# Editing an antibody against a Janthinobacterium DUF4440 protein

Target, a DUF4440 domain-containing protein from Janthinobacterium: MWKSVSARSCLAAASLAALAACSTSNETAHQQSFSKAPEQLKKQIEHMDEALFGAFNACDVAAFTNYLTPDVEFYHDEGGLMLSADSQAEGLKMRCAEQSKNGELRRELVKASLEVHPIKNYGAVEIGTHNFYRTLPGKPEKLTTVAKFMHIWQQDGKQWRVSRIISYAHSAPN

Starting antibody Fv, with heavy (HC) and light (LC) chains each numbered sequentially: VH: QVQLQESGPGLVKPSETLSLTCTVSGSSINDGSIHWVRQPPGKGLEGLGVISSDELIFYNSALMSRVTISKDNSKSQVSLKMSSLTAADTAVYYCARKYGLVGADVWGQGTTVTVSS VL: DIQMTQSPSSLSASLGDRVTISCSASQGVEVQLNWYQQKPDGTVKLLIYYISKLYSGVPSRFSGSGSGTDYTLTISSLQPEDIATYYCQQDLYWRATFGGGTKLEIK

This is the structural model for those sequences.
């Protein structure tokens, strides 16, 4: 596509055709991808976070992977780097296969901590704090970890996928 | 300086349970993850499992049914238990710490375990 | 679990030689590939992490390279203190797996 198919037919030199209408169509097209007000974007990303980590928490590997770009990068302060959706899927599959011995893991967003900002013509950055809960066999659920995170979300039409995941400053709860 | 020291019995009988501890000194036990690694005589290193600073645990899949790793913060110790021992479990057992983005940068001296009747 | 295969299993070389040790993974390990040195007394030390990064205090004659499934440790000029067994190791999924080791001896 041309950088802008804006108002090429708009003519300031035209004696009677000073029509401003030709510029509006390009702005409408650009706004479809990124036209959300800041609060609407935050609600959208919060919803996508819930969908992504709902799949993570349910051990739904296919659904989880569908919220990732194929080349997603994951940066974990203890686990190191994972550089593809395939490694993310395999890692989740492995952890979930061990749940009967190691217990269940549940991630929870700390909603009050959430910051969301647009990335022009790409998507959004999501920053916050998240909690991890463990349920060992025969034991009640326990908060075990508090950490900081950042996600870079890519928007492709109506689809949102994470392209970068950072999870850091993992510590025991106070 | 951070130091790791393995301790446990030197001789154990088949079918019994091995219990080892790794004592961390010179830093918090929660500064990084603790790995258990063993080495049978004349053979290579074999990872047994890891416990993260926040107590996530991942095991060697071939040994997962017999190995349990746990942490005791009050004693600055990480424990390894291995059930149903056989002569094949005779090895030097190491603990090692991984901190930050590097590999396992601090290793214990290892403790020798012989499984014999 | 990801299998790591080292070659050769043993190697004899002269002082000053360039030594190369190979490591192959059963599937990609991305950047999570480390090298360890085990001295004859059993002491294990980290040499290289993330494929090619030298750990603090490691002599510059050691270097690592590779990508995908194939990795190499190189000693550019063999020294007497390099007599050891060398292991590659991956921990992409937290679970460390090691190569079979390469025992390096001086001729």

All structures and outcomes here are computed predictions, untested by experiment.

## Round 1

Problem: LC Glu30, in CDR-L1, touches target Met82 and hydrogen-bonds to Ser84, Ser87 and the Leu83 backbone. LC Gln32 bonds to the backbone of target Gly79 and Leu81. Hypothetically, would LC E30Q + Q32N make predicted binding worse or better?

Solution: Far worse, so the starting design remains the incumbent. The variant has no reliable pose. Removing a charge and shortening an amide may together disrupt the hydrogen bonds along this target loop.

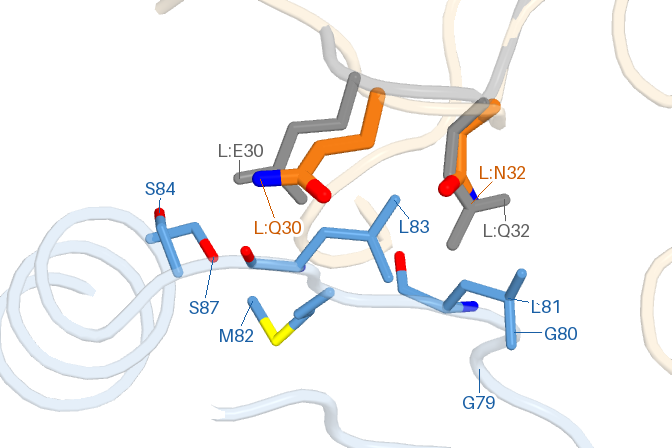
LC E30Q + Q32N laid onto the earlier pose beside target Gly79 to Ser84 and Ser87, with old side chains gray, new ones orange and target residues blue. Only one of the repeated predictions is pictured each time, with dashes for its possible hydrogen bonds; the description keeps to bonds found in a majority of the models.

## Round 2

Problem: In CDR-H2, HC Asp54 bonds to target Thr145 but sits near the like-charged Glu78. HC Leu56 rests against target Leu105 and Arg134. How might HC D54E + L56F affect predicted recognition?

Solution: It looks essentially the same, and the incumbent stays. The longer Glu54 bonds to target His76 and His170, while Phe56 keeps Leu105 and trades Arg134 for Arg95. Gains and losses may cancel.

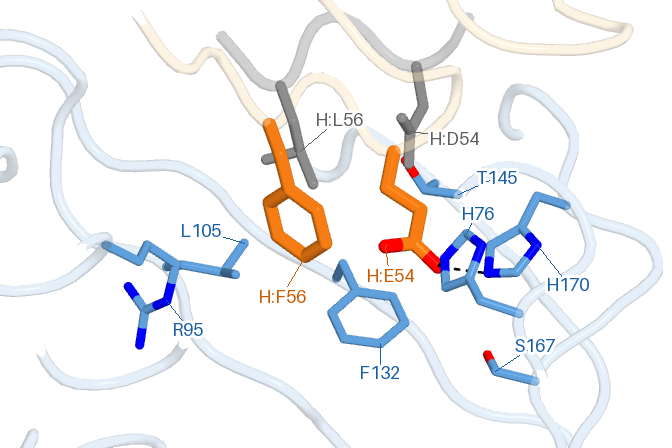
HC D54E + L56F with target His76, Arg95, Leu105, Thr145 and His170.

## Round 3

Problem: HC Tyr59, in CDR-H2, lies against Lys101 and Asn102 on a target helix. Is HC Y59W likely to make the binder stickier?

Solution: Yes, it is predicted to be stickier and becomes the incumbent. Trp59 touches the same residues, so new partners do not explain the gain. Its broader ring may cover them more fully.

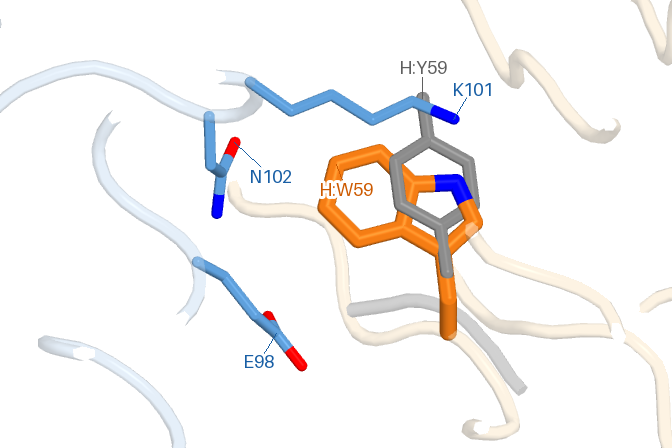
HC Y59W with target Glu98, Lys101 and Asn102.

## Round 4

Problem: HC Asp54 bonds to target Thr145, and LC Glu30 to target Leu83, Ser84 and Ser87. Is predicted binding gained or reduced with HC D54S + LC E30Q?

Solution: Reduced, and both edits are dropped. Ser54 removes the repulsion with target Glu78 but touches Thr145 without bonding. Gln30 loses the bond to target Ser84. Either missing hydrogen bond could contribute.

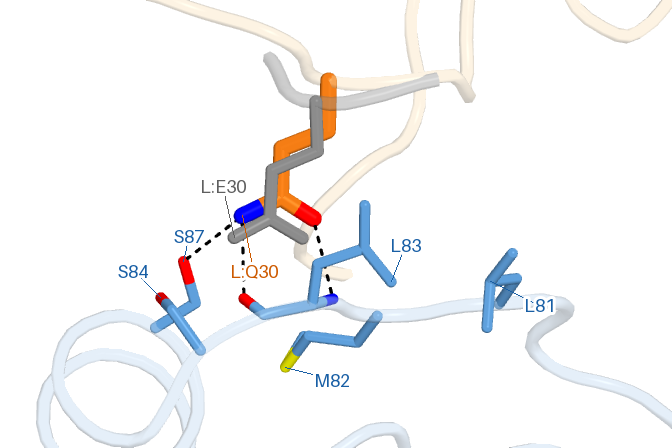
LC E30Q with target Leu81 to Ser84 and Ser87.

## Round 5

Problem: HC Leu56 leans on target Arg134. LC Tyr93, in CDR-L3, spans target Met82 and the helix residues Ser87, Glu90, Gly91 and Met94. Would HC L56N + LC Y93D be expected to worsen binding or improve it?

Solution: Predicted binding is much worse, so the incumbent holds. The antibody docks differently, with Asn56 against target Phe74 and His76 and Asp93 lacking a stable partner. A small acid probably cannot replace a ring on this partly hydrophobic patch, though both edits may matter.

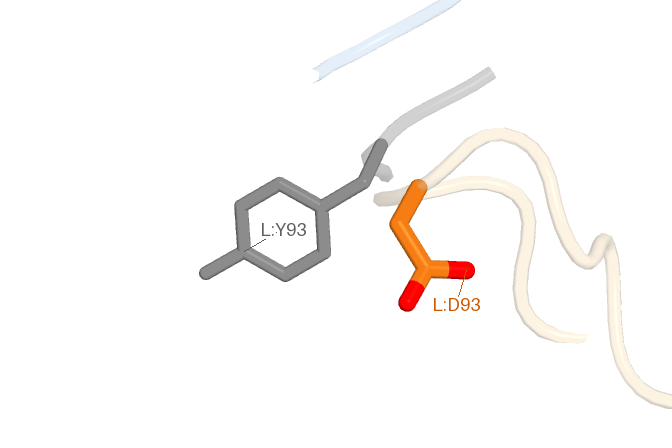
LC Y93D with the old binder laid onto the new pose, and no target residue near enough to draw.

## Round 6

Problem: LC Leu92, in CDR-L3, nestles against target Met82. What does LC L92F do to modelled recognition?

Solution: It suffers badly, and Leu92 is kept. No trustworthy pose emerges. Phenylalanine is also hydrophobic, so the likely trouble is shape: a rigid ring may not fit where the leucine does.

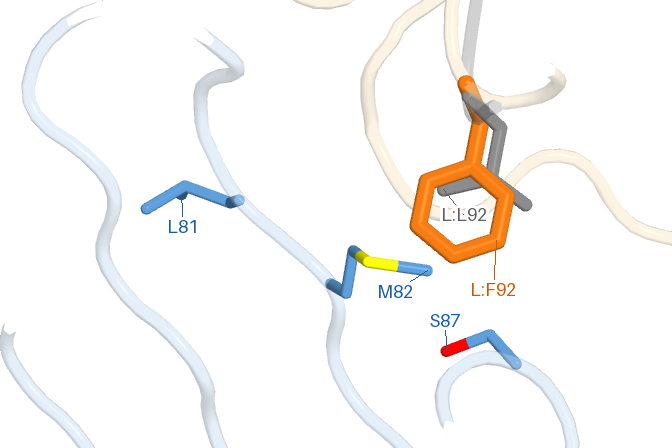
LC L92F laid onto the earlier pose beside target Leu81, Met82 and Ser87.

## Round 7

Problem: HC Ser53, in CDR-H2, bonds to target Glu78 through both backbone and hydroxyl. Is a stickier binder expected from HC S53L?

Solution: No, it is likely less sticky, and the incumbent stays. Leu53 keeps the backbone bond and touches target Glu78 and His170. That contact apparently cannot repay the loss of a hydroxyl beside a carboxylate.

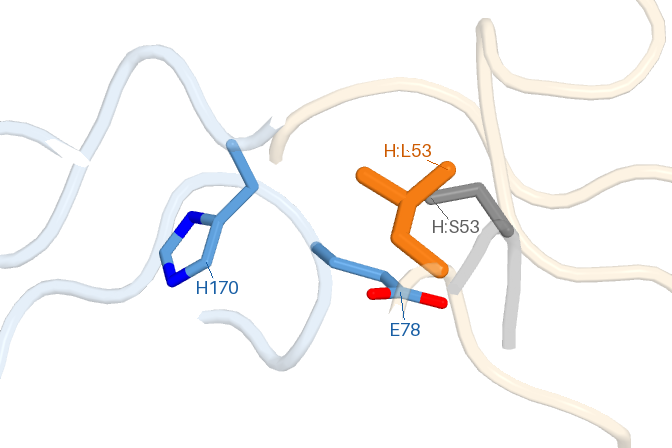
HC S53L with target Glu78 and His170.

## Round 8

Problem: HC Leu56 contacts target Arg134, and LC Leu92 contacts target Met82. Is computed binding gained or reduced with HC L56P + LC L92N?

Solution: Greatly reduced, so both leucines remain. The pose is too uncertain to read. Proline may distort CDR-H2, and polar asparagine may suit the methionine poorly, but the pair cannot separate these effects.

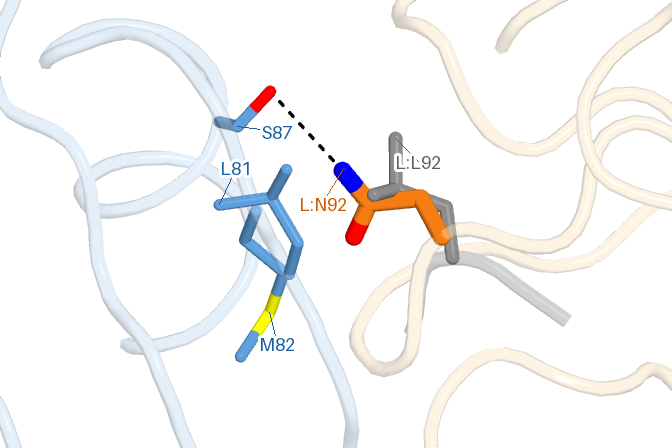
LC L92N with target Leu81, Met82 and Ser87.

## Round 9

Problem: HC Leu101, in CDR-H3, touches target Gly80, while LC Gln32 bonds to the backbone of target Gly79 and Leu81. Hypothetically, would HC L101F + LC Q32H make predicted binding worse or better?

Solution: Better, and both edits enter the incumbent. Phe101 reaches target Tyr75 and Leu81 as well as Gly80. His32 keeps only the bond to Leu81. The ring's wider hydrophobic contact is a plausible cause, although neither edit is tested alone.

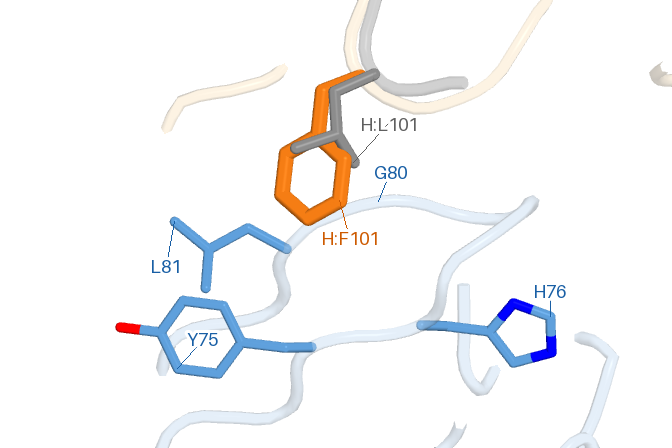
HC L101F with target Tyr75, His76, Gly80 and Leu81.

## Round 10

Problem: HC Asp54 still bonds to target Thr145 close to the acidic Glu78, and LC His32 bonds to the target's Leu81 backbone. How does predicted recognition respond to HC D54S + LC H32R?

Solution: It improves, making this variant the incumbent. Arg32 bonds to the backbone of both target Gly79 and Leu81, as suits a long hydrogen-bond donor. Ser54 only grazes target Arg134 and Thr145 but removes the charge repulsion. Either could help. Since D54S also appears in Round 4, the loss there may owe more to E30Q, though the backgrounds differ.

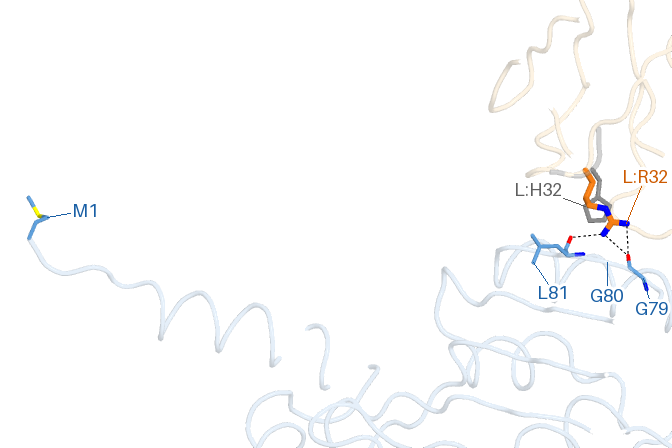
LC H32R with target Gly79, Gly80 and Leu81.

## Round 11

Problem: HC Ser33, in CDR-H1, makes a backbone hydrogen bond to target Glu78. Is HC S33L likely to make the binder stickier?

Solution: No, predicted binding is about the same, and Ser33 stays. Leu33 rests against target Glu78 in place of the bond, while LC Trp94 loses touch with that residue. The exchange appears roughly even.

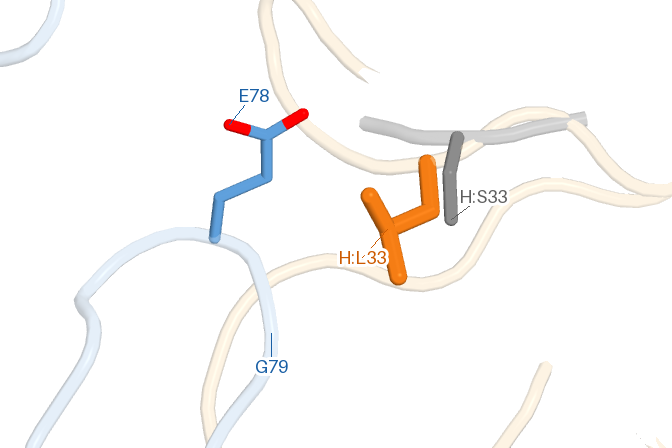
HC S33L with target Glu78 and Gly79.

## Round 12

Problem: LC Trp94, in CDR-L3, covers target His76, Glu78 and Gly79. Is modelled binding gained or reduced with LC W94Q?

Solution: Neither; it is essentially unchanged, and the incumbent stands. Gln94 touches target Gly79 and bonds to its backbone, while LC Val31 regains contact with target Leu81. These gains may offset the lost ring.

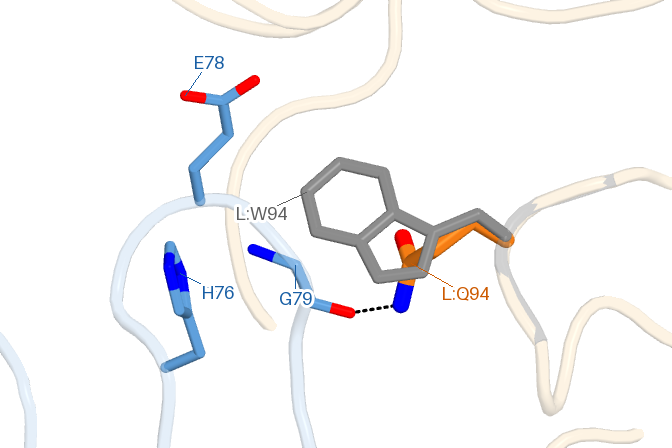
LC W94Q with target His76, Glu78 and Gly79.

## Round 13

Problem: LC Val31, in CDR-L1, meets target Leu83, and LC Trp94 lies over target His76, Glu78 and Gly79. Would LC V31L + W94K make the predicted interaction worse or better?

Solution: Far worse, and neither edit is kept. The variant has no dependable pose. Round 12 suggests the ring is dispensable, so lysine's charge or the extra bulk at position 31 may be responsible.

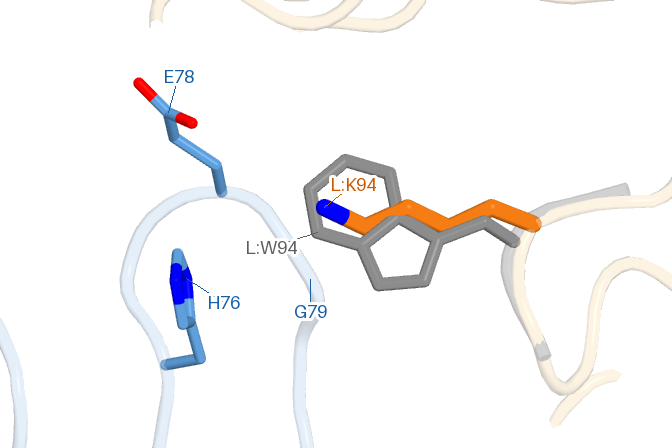
LC W94K with target His76, Glu78 and Gly79.

## Round 14

Problem: HC Leu56 sits against target Arg134. LC Tyr50, in CDR-L2, touches target Leu81 and bonds to its backbone. What is the expected effect of HC L56G + LC Y50K on recognition?

Solution: It is predicted to suffer greatly, so the incumbent remains. Gly56 merely brushes target Asn102 and Arg134, and Lys50 hardly reaches Leu81. New contacts from HC Ser54 to target Glu78 and His170 apparently cannot compensate for weakening both sites.

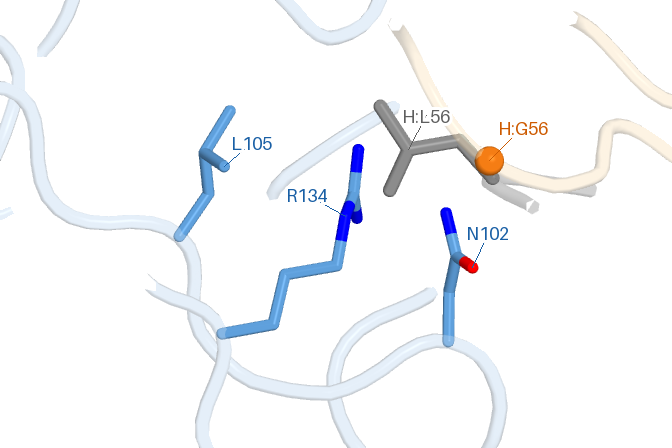
HC L56G with target Asn102, Leu105 and Arg134.

## Round 15

Problem: HC Phe101 lies against target Tyr75, Gly80 and Leu81. Is HC F101I likely to make the binder stickier?

Solution: No, it is predicted to be less sticky, and Phe101 stays. Ile101 makes no lasting target contact, and LC Leu92 loses target Met82. The shorter, branched side chain probably lacks the ring's reach.

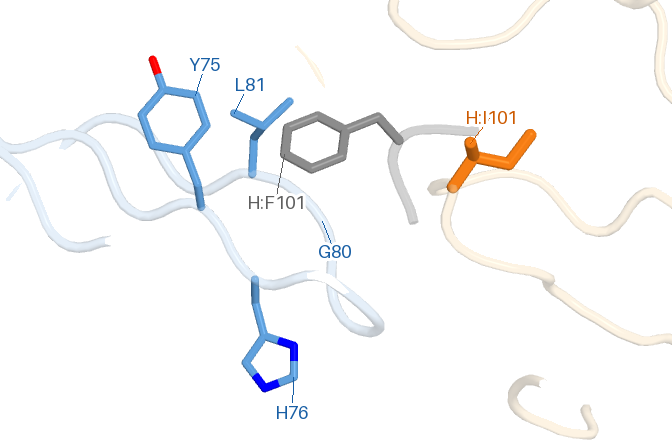
HC F101I with target Tyr75, His76, Gly80 and Leu81.

## What this target wants

The best design comes from Round 10 and carries HC D54S + Y59W + L101F and LC Q32R. It has a confidently modelled interface and is predicted to bind far better than the start.

Its sequence: VH: QVQLQESGPGLVKPSETLSLTCTVSGSSINDGSIHWVRQPPGKGLEGLGVISSSELIFWNSALMSRVTISKDNSKSQVSLKMSSLTAADTAVYYCARKYGFVGADVWGQGTTVTVSS VL: DIQMTQSPSSLSASLGDRVTISCSASQGVEVRLNWYQQKPDGTVKLLIYYISKLYSGVPSRFSGSGSGTDYTLTISSLQPEDIATYYCQQDLYWRATFGGGTKLEIK

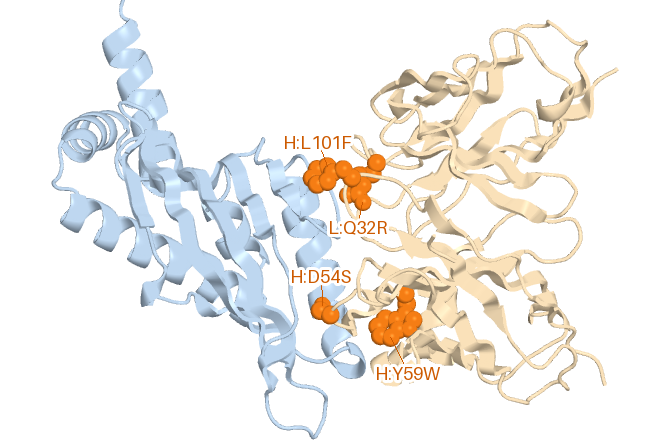
The whole final complex, with the target pale blue, the binder pale orange and side chains that differ from the start as orange spheres.

The predictions favor gripping the target loop from Glu78 to Ser84 with hydrogen bonds: HC Ser53 to Glu78, LC Arg32 and Tyr50 to the loop's backbone, and LC Glu30 to Leu83, Ser84 and nearby Ser87.

They also favor aromatic rings at HC 59 against target Lys101 and Asn102, and at HC 101 against Tyr75, Gly80 and Leu81. LC Tyr93 spans target Met82 and the adjoining helix, LC Leu92 meets Met82, and LC Arg95, never edited, forms a salt bridge with target Glu98. HC 33 tolerates leucine, LC 94 tolerates glutamine, and HC 54 need not be acidic.

The predictions disfavor phenylalanine at LC 92, leucine at HC 53 and isoleucine at HC 101. With less certainty, because the edits come in pairs, they argue against removing the hydrophobic side chain at HC 56, neutralising LC Glu30, or replacing the rings at LC 50, 93 and 94 with charged residues.